The target is ureidoglycolate lyase from Pseudomonadota.

Target sequence: MTTVLATTPASGGTPVLHRLSIQPLTAEAFARFGDVIESAGHAPIQINHGMTERYHALAQVDTGGAEGHALINLFHALPYELPLRLEEMERHPLGSQAFVPLQETPFIVVVAAAGESVQPCDLQAFVTNGRQGVNYHRGIWHHSLIALQASARFIVVDRGGPGHNCDVVAIGDGCGVLLELPDAG

Starting minibinder: MAKFSSPADEAFYEAIRDWVRSVLKNPDSSGPEREQAFRFAKYLKKRFGGPDDDDFDRLLSQFQ

This is the structural model for those sequences.
Amino acid sequence: MTTVLATTPASGGTPVLHRLSIQPLTAEAFARFGDVIESAGHAPIQINHGMTERYHALAQVDTGGAEGHALINLFHALPYELPLRLEEMERHPLGSQAFVPLQETPFIVVVAAAGESVQPCDLQAFVTNGRQGVNYHRGIWHHSLIALQASARFIVVDRGGPGHNCDVVAIGDGCGVLLELPDAG
Amino acid sequence: MAKFSSPADEAFYEAIRDWVRSVLKNPDSSGPEREQAFRFAKYLKKRFGGPDDDDFDRLLSQFQ
Repeated sequence: MTTVLATTPASGGTPVLHRLSIQPLTAEAFARFGDVIESAGHAPIQINHGMTERYHALAQVDTGGAEGHALINLFHALPYELPLRLEEMERHPLGSQAFVPLQETPFIVVVAAAGESVQPCDLQAFVTNGRQGVNYHRGIWHHSLIALQASARFIVVDRGGPGHNCDVVAIGDGCGVLLELPDAG
Repeated sequence: MAKFSSPADEAFYEAIRDWVRSVLKNPDSSGPEREQAFRFAKYLKKRFGGPDDDDFDRLLSQFQ
């Protein structure tokens, strides 16, 4: 749901700051951008003589061919406060990137479909339920990690190898968007 | 009594509620972290109609 807020312009008209509301993350809503990594909604395979439940193939790591390889990284994040002005998006044209929280903590995912540019109207924002990770498919625009509490830690699985694997673009004309929770009033 | 429109909505509510509870009860949480968790609690109440949860409501009142 988009709400237009008029601001005082420096010159040449009234600039409009696009407002971006979050919604709960679901695999259905996220499917065009990537995978949701979660046990909920999946049937596990019993292994190790019944001592382990395996949730098989929740995401597939894309390393872009023979010259790429998977990396396992740790991210230690500082929290953001909402509302948050988002000014740029990034993408990884040579592989996927997965974020899996090491503790039960919600985080925010902001994405746009693949393309040469990102306009405010292309953005969708989600908040995870704290028990979900995400895997961005190759080339999907996303905002850098938006954690919501101190000491948030993530396993991050992405591609190592040669080539340029991080593009950054301004959102629209550079005014960005205002990411916010819908308030009661 | 309010009820959720889907199991996914219920799971989301319960997970975020549990997270808010953990932030508010953690003595190491900062003021800004507690304030943000409290705002997520208001979001839950608005989005899902505020199902009866006396323990959660009591916790929220202690941090206003």

All structures and binding effects here are predictions from modelled interfaces, not measurements.

Problem: The starting design is the template, the best design so far. Would changing its R39->Y be predicted to make it bind better or worse?

Solution: Worse. The change puts an aromatic ring in place of a positive charge in the binder's second helix. Neither design settles reliably on the target, so no contact explains the drop.

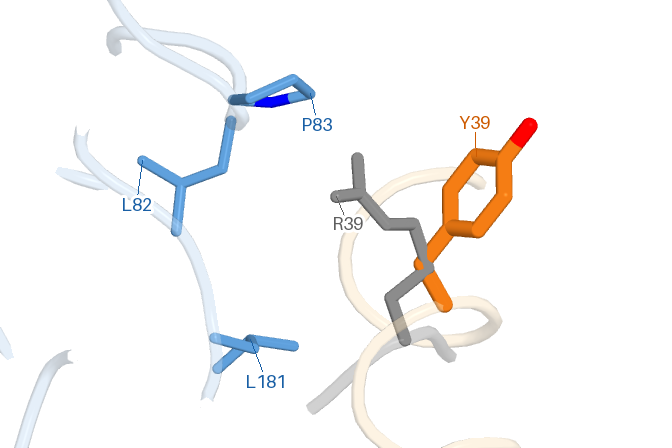
Binder change R39->Y near target L82, P83 and L181, with the old side chain gray, the new one orange and target residues blue. Each close-up shows one of several predicted models, with close polar atoms joined by dashes; some don't hold up in repeat predictions, and the text doesn't count them.

Problem: Is predicted binding enhanced by K46->Q in the binder's second helix?

Solution: No, it is essentially unaltered. Glutamine keeps the position polar while removing its charge, and the binder's placement remains uncertain.

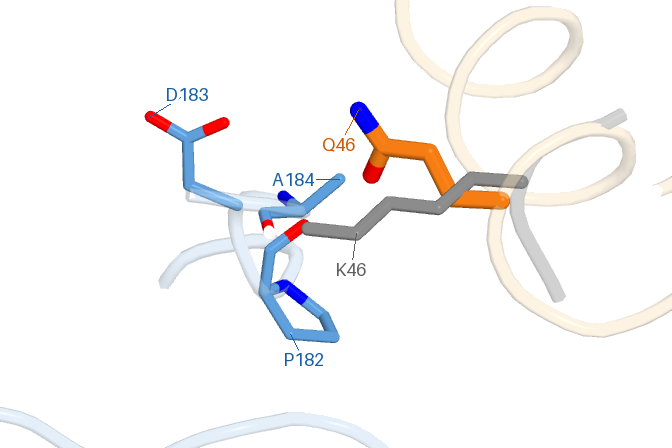
Binder change K46->Q near target P182, D183 and A184.

Problem: Is K46->A expected to raise or lower affinity?

Solution: Neither. Alanine removes most of the side chain along with the charge, and still no dependable interface emerges.

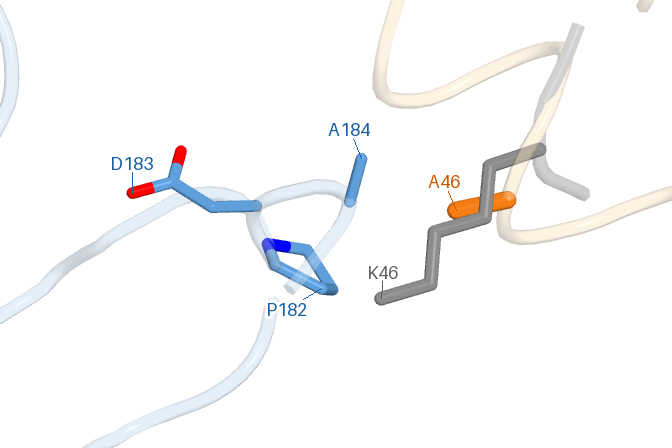
Binder change K46->A near target P182, D183 and A184.

Problem: For predicted binding, is F40->M in the second helix an upgrade or a downgrade?

Solution: A downgrade. Methionine is also hydrophobic, but flexible where phenylalanine is flat and rigid. The ring may matter, though neither model is reliable enough to show how.

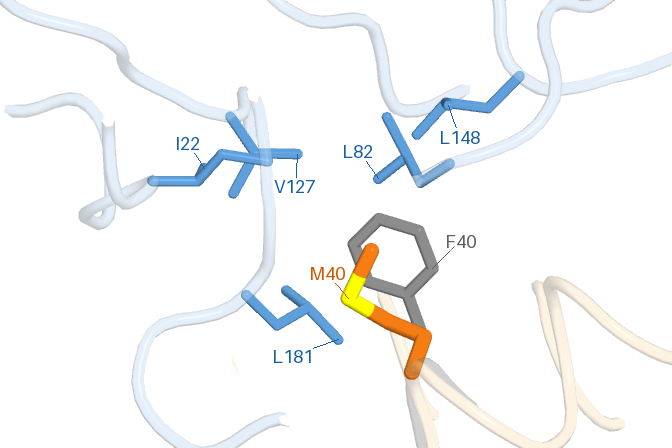
Binder change F40->M near target I22, L82, V127, L148 and L181.

Problem: Would a candidate with V23->A in the first helix be expected to bind better or worse than the template?

Solution: Worse. Alanine offers less hydrophobic bulk than valine, but with both placements uncertain, the loss cannot be traced to a contact.

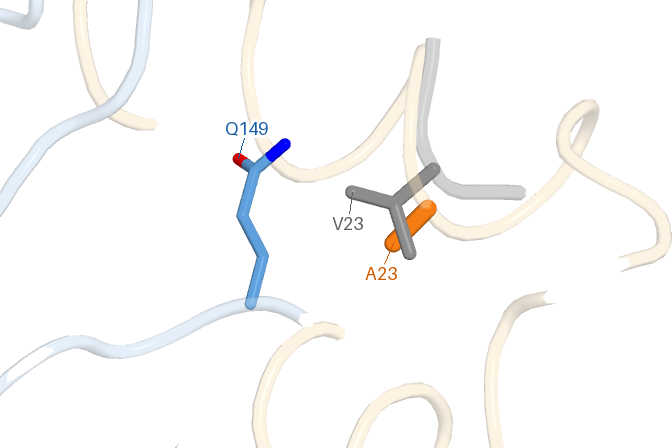
Binder change V23->A near target Q149.

Problem: Does Y43->S in the second helix enhance modelled binding?

Solution: No, it stays about the same. A large ring gives way to a small polar group. Without a defined interface, this says little about what tyrosine could do in one.

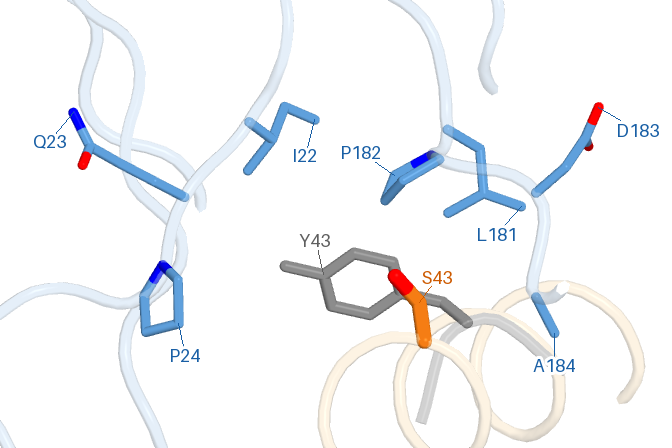
Binder change Y43->S near target I22, Q23, P24 and L181 through A184.

Problem: Is A15->T in the first helix expected to enhance or reduce affinity?

Solution: It is expected to reduce it. Threonine is bulkier and branches close to the backbone. Crowding is one possible cause, but there is no trustworthy arrangement in which to check.

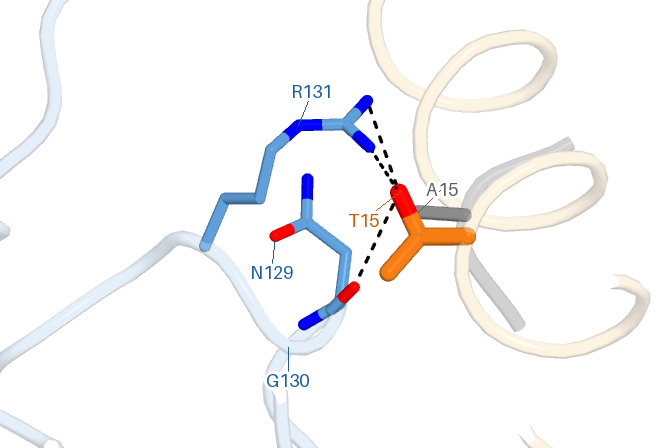
Binder change A15->T near target N129, G130 and R131.

Problem: Is K46->M a predicted upgrade or downgrade for binding?

Solution: A sideways move. A long nonpolar side chain does no more here than glutamine or alanine, and the binder still lacks a clear site.

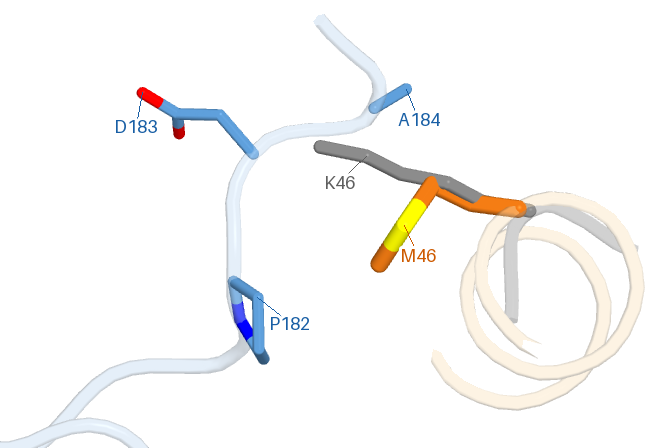
Binder change K46->M near target P182, D183 and A184.

Problem: Would Q36->N in the second helix be predicted to bind the target better or worse?

Solution: Far better, and this candidate becomes the template. Where the glutamine design has no reliable placement, N36 now hydrogen-bonds to the backbone of target loop residues Y80, L82 and L148.

Both side chains end in an amide, which can donate and accept hydrogen bonds, but asparagine is one carbon shorter. That reach probably positions the amide to link target loops that lie far apart in sequence.

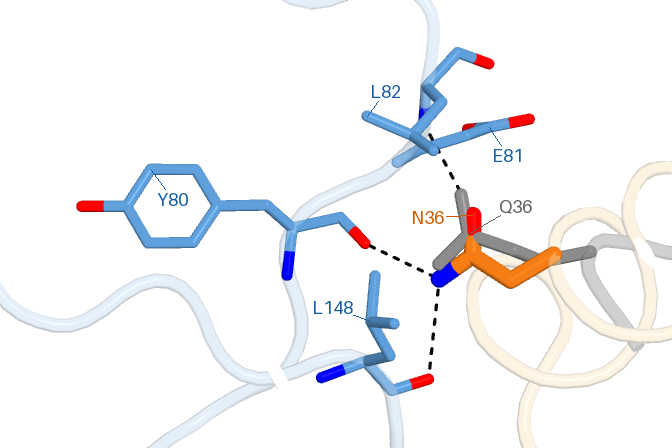
Binder change Q36->N near target Y80, E81, L82 and L148.

Problem: Is computed binding enhanced by E35->D in the second helix?

Solution: No, it is essentially unchanged. Binder E35 rests against target E81, bringing like charges together. The shorter aspartate loses that packing but stays close, so the repulsion presumably persists. Binder N36 also loses its hydrogen bond to target L82, at no evident cost.

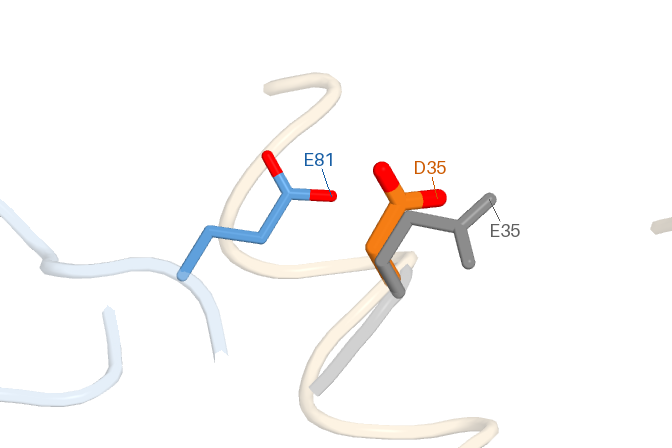
Binder change E35->D beside target E81.

Problem: Is E35->R expected to be affinity-enhancing or affinity-reducing?

Solution: It is expected to be enhancing, and R35 joins N36 in the template. Arginine still packs against target E81, but forms a salt bridge where glutamate presents a like charge. Since merely shortening the acid makes no difference, charge reversal is the likely source of the gain.

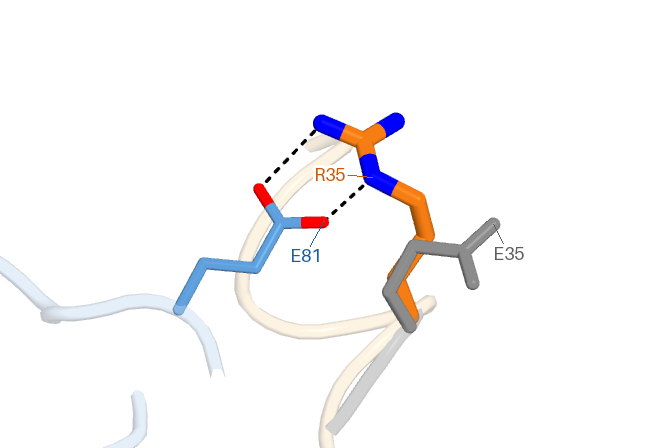
Binder change E35->R beside target E81.

Problem: For predicted binding, is K46->R an upgrade or a downgrade?

Solution: Neither. In this template, binder K46 forms a salt bridge with target D183 and lies against A184. Arginine keeps the A184 contact and exchanges the bridge for a hydrogen bond to the backbone of target P182, apparently an even trade.

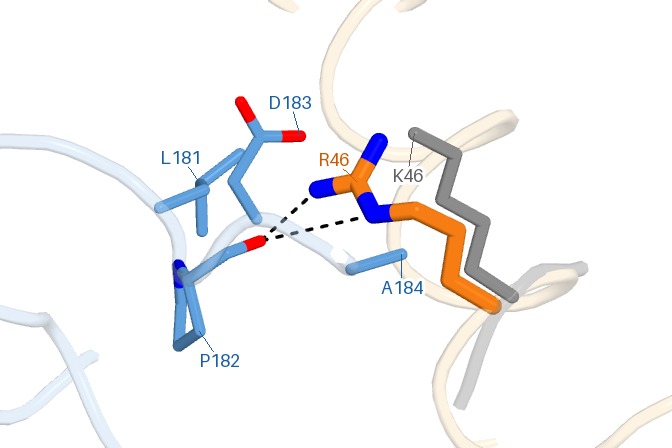
Binder change K46->R near target L181, P182, D183 and A184.

Problem: Would the R39->D candidate be expected to bind better or worse than the template?

Solution: About the same. Binder R39 packs against target L82 and hydrogen-bonds to its backbone, whereas aspartate only grazes L82 and L181. Binder W19 also stops packing against target Q149, as does R35 against E81, and N36 loses its bond to L82. The contacts do not explain why these losses cost so little.

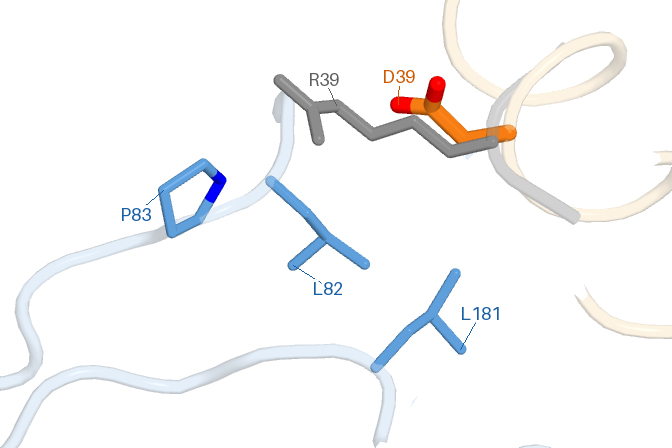
Binder change R39->D near target L82, P83 and L181.

Problem: Does R39->H enhance predicted binding?

Solution: No, it is essentially unaltered. Histidine likewise gives up the hydrogen bond and only brushes target L82 and L181, while binder K46 gains packing against target D183. Arginine's contacts seem dispensable, although the earlier tyrosine result warns that not every replacement is harmless.

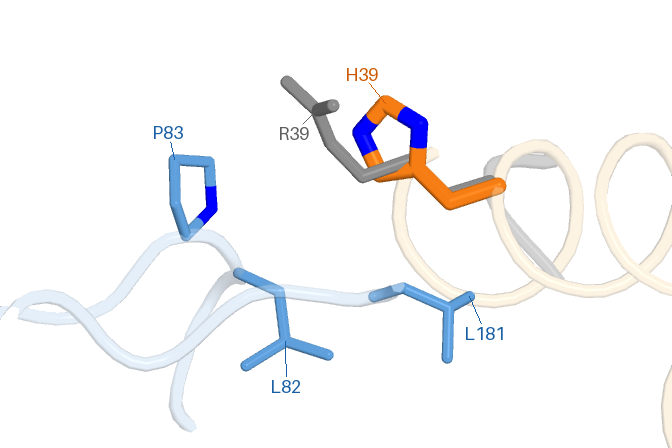
Binder change R39->H near target L82, P83 and L181.

Problem: Is A15->G expected to raise or lower affinity?

Solution: It is expected to raise it, and the template now carries G15, R35 and N36. Binder A15 presses against target N129, while glycine makes only faint contact with N129 and R131.

Glycine usually destabilizes helices, so the gain suggests that space is tight here and removing the methyl group lets the helix sit more comfortably. That would also fit the poorer showing of threonine, tried before the binder had a clear site.

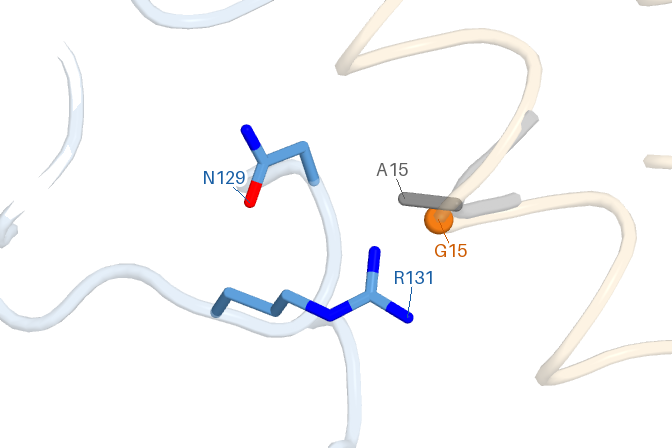
Binder change A15->G near target N129 and R131.

Problem: On this updated template, is K46->R a predicted upgrade or downgrade?

Solution: A sideways move. Binder K46 now simply rests against target D183. Arginine keeps that contact, adds packing against A184 and hydrogen-bonds to the P182 backbone. These additions bring no clear benefit, perhaps because the target's tail is a flexible partner.

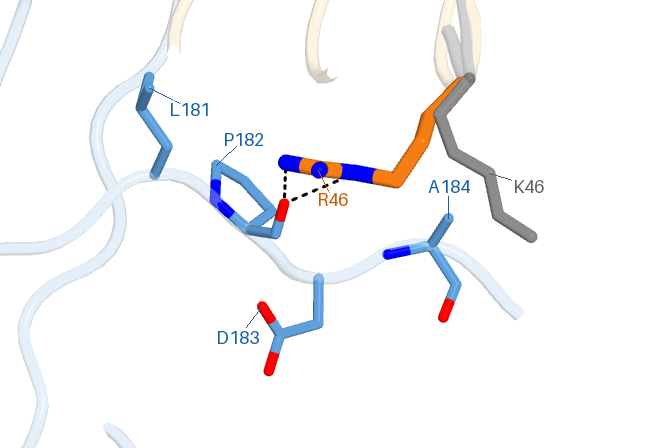
Binder change K46->R near target L181, P182, D183 and A184.

Problem: Would P32->V in the second helix be predicted to bind better or worse?

Solution: Neither, so the template keeps proline. Binder P32 packs against target E81, and valine reaches P79 as well. Either compact nonpolar side chain appears to serve.

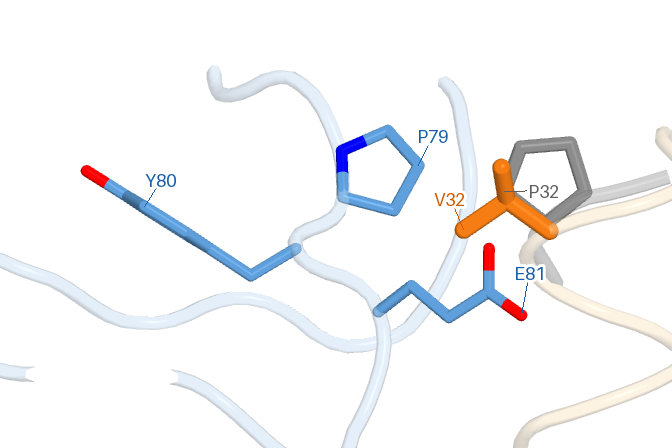
Binder change P32->V near target P79, Y80 and E81.

Problem: Is modelled binding enhanced by F40->E?

Solution: No, it is greatly diminished. Binder F40 nestles among target L82, V127, L148 and L181, and with glutamate the binder no longer has a reliable placement. Burying a charge in this hydrophobic patch would be costly. Methionine's earlier decline suggests that the ring's size and shape matter too.

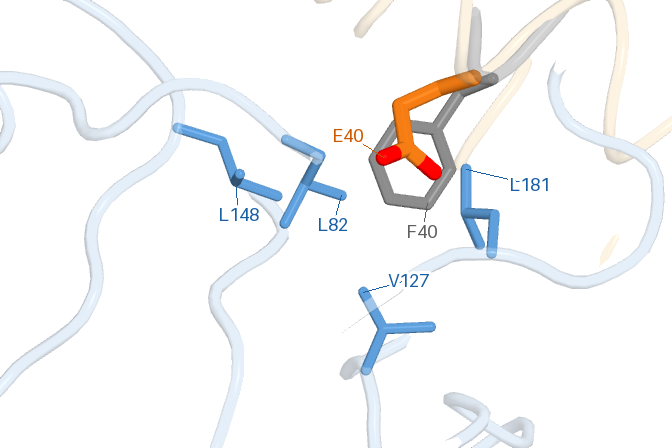
Binder change F40->E near target L82, V127, L148 and L181, with the candidate laid onto the template's pose.

The best design overall carries A15->G, E35->R and Q36->N. It is predicted to bind far better than the start, with a confidently modelled interface.

Final sequence: MAKFSSPADEAFYEGIRDWVRSVLKNPDSSGPERRNAFRFAKYLKKRFGGPDDDDFDRLLSQFQ

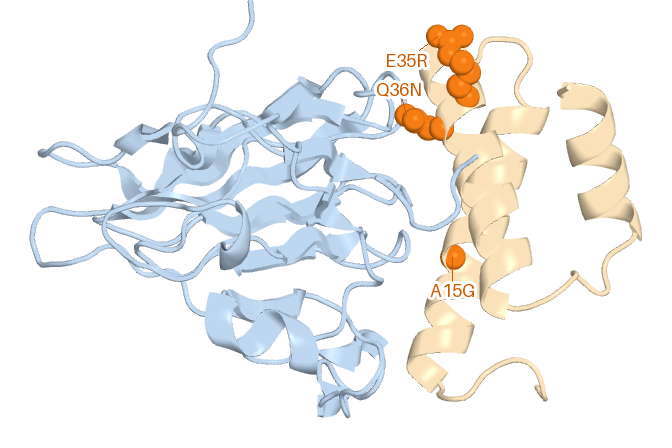
The whole final complex, with the target pale blue, the binder pale orange and the side chains that differ from the start shown as orange spheres.

The predictions favor a binder whose second helix combines precise hydrogen bonding with hydrophobic packing. They call for a short amide at binder position 36, facing the backbone of target Y80, L82 and L148, and an aromatic ring at 40, among target L82, V127, L148 and L181. They also favor a positive side chain at 35, opposite target E81, and glycine at 15, beside target N129.

Other modelled contacts surround these, though no change isolates their contribution to this interface. Binder F12, I16 and W19 cover a target surface that includes P24, P106, V127, N129 and Q149. Binder D18 pairs with target R131, E33 hydrogen-bonds to the A150 backbone, Y43 lies on L181 and P182, and R47 rests on P24.

Binder positions 32, 39 and 46 look tolerant, and extra contacts at 32 and 46 bring no predicted gain. The predictions argue against a charge at 40 above all, and also against the longer amide at 36, an acid at 35 and bulk at 15. With less structural support, they disfavor methionine at 40, tyrosine at 39 and alanine at 23.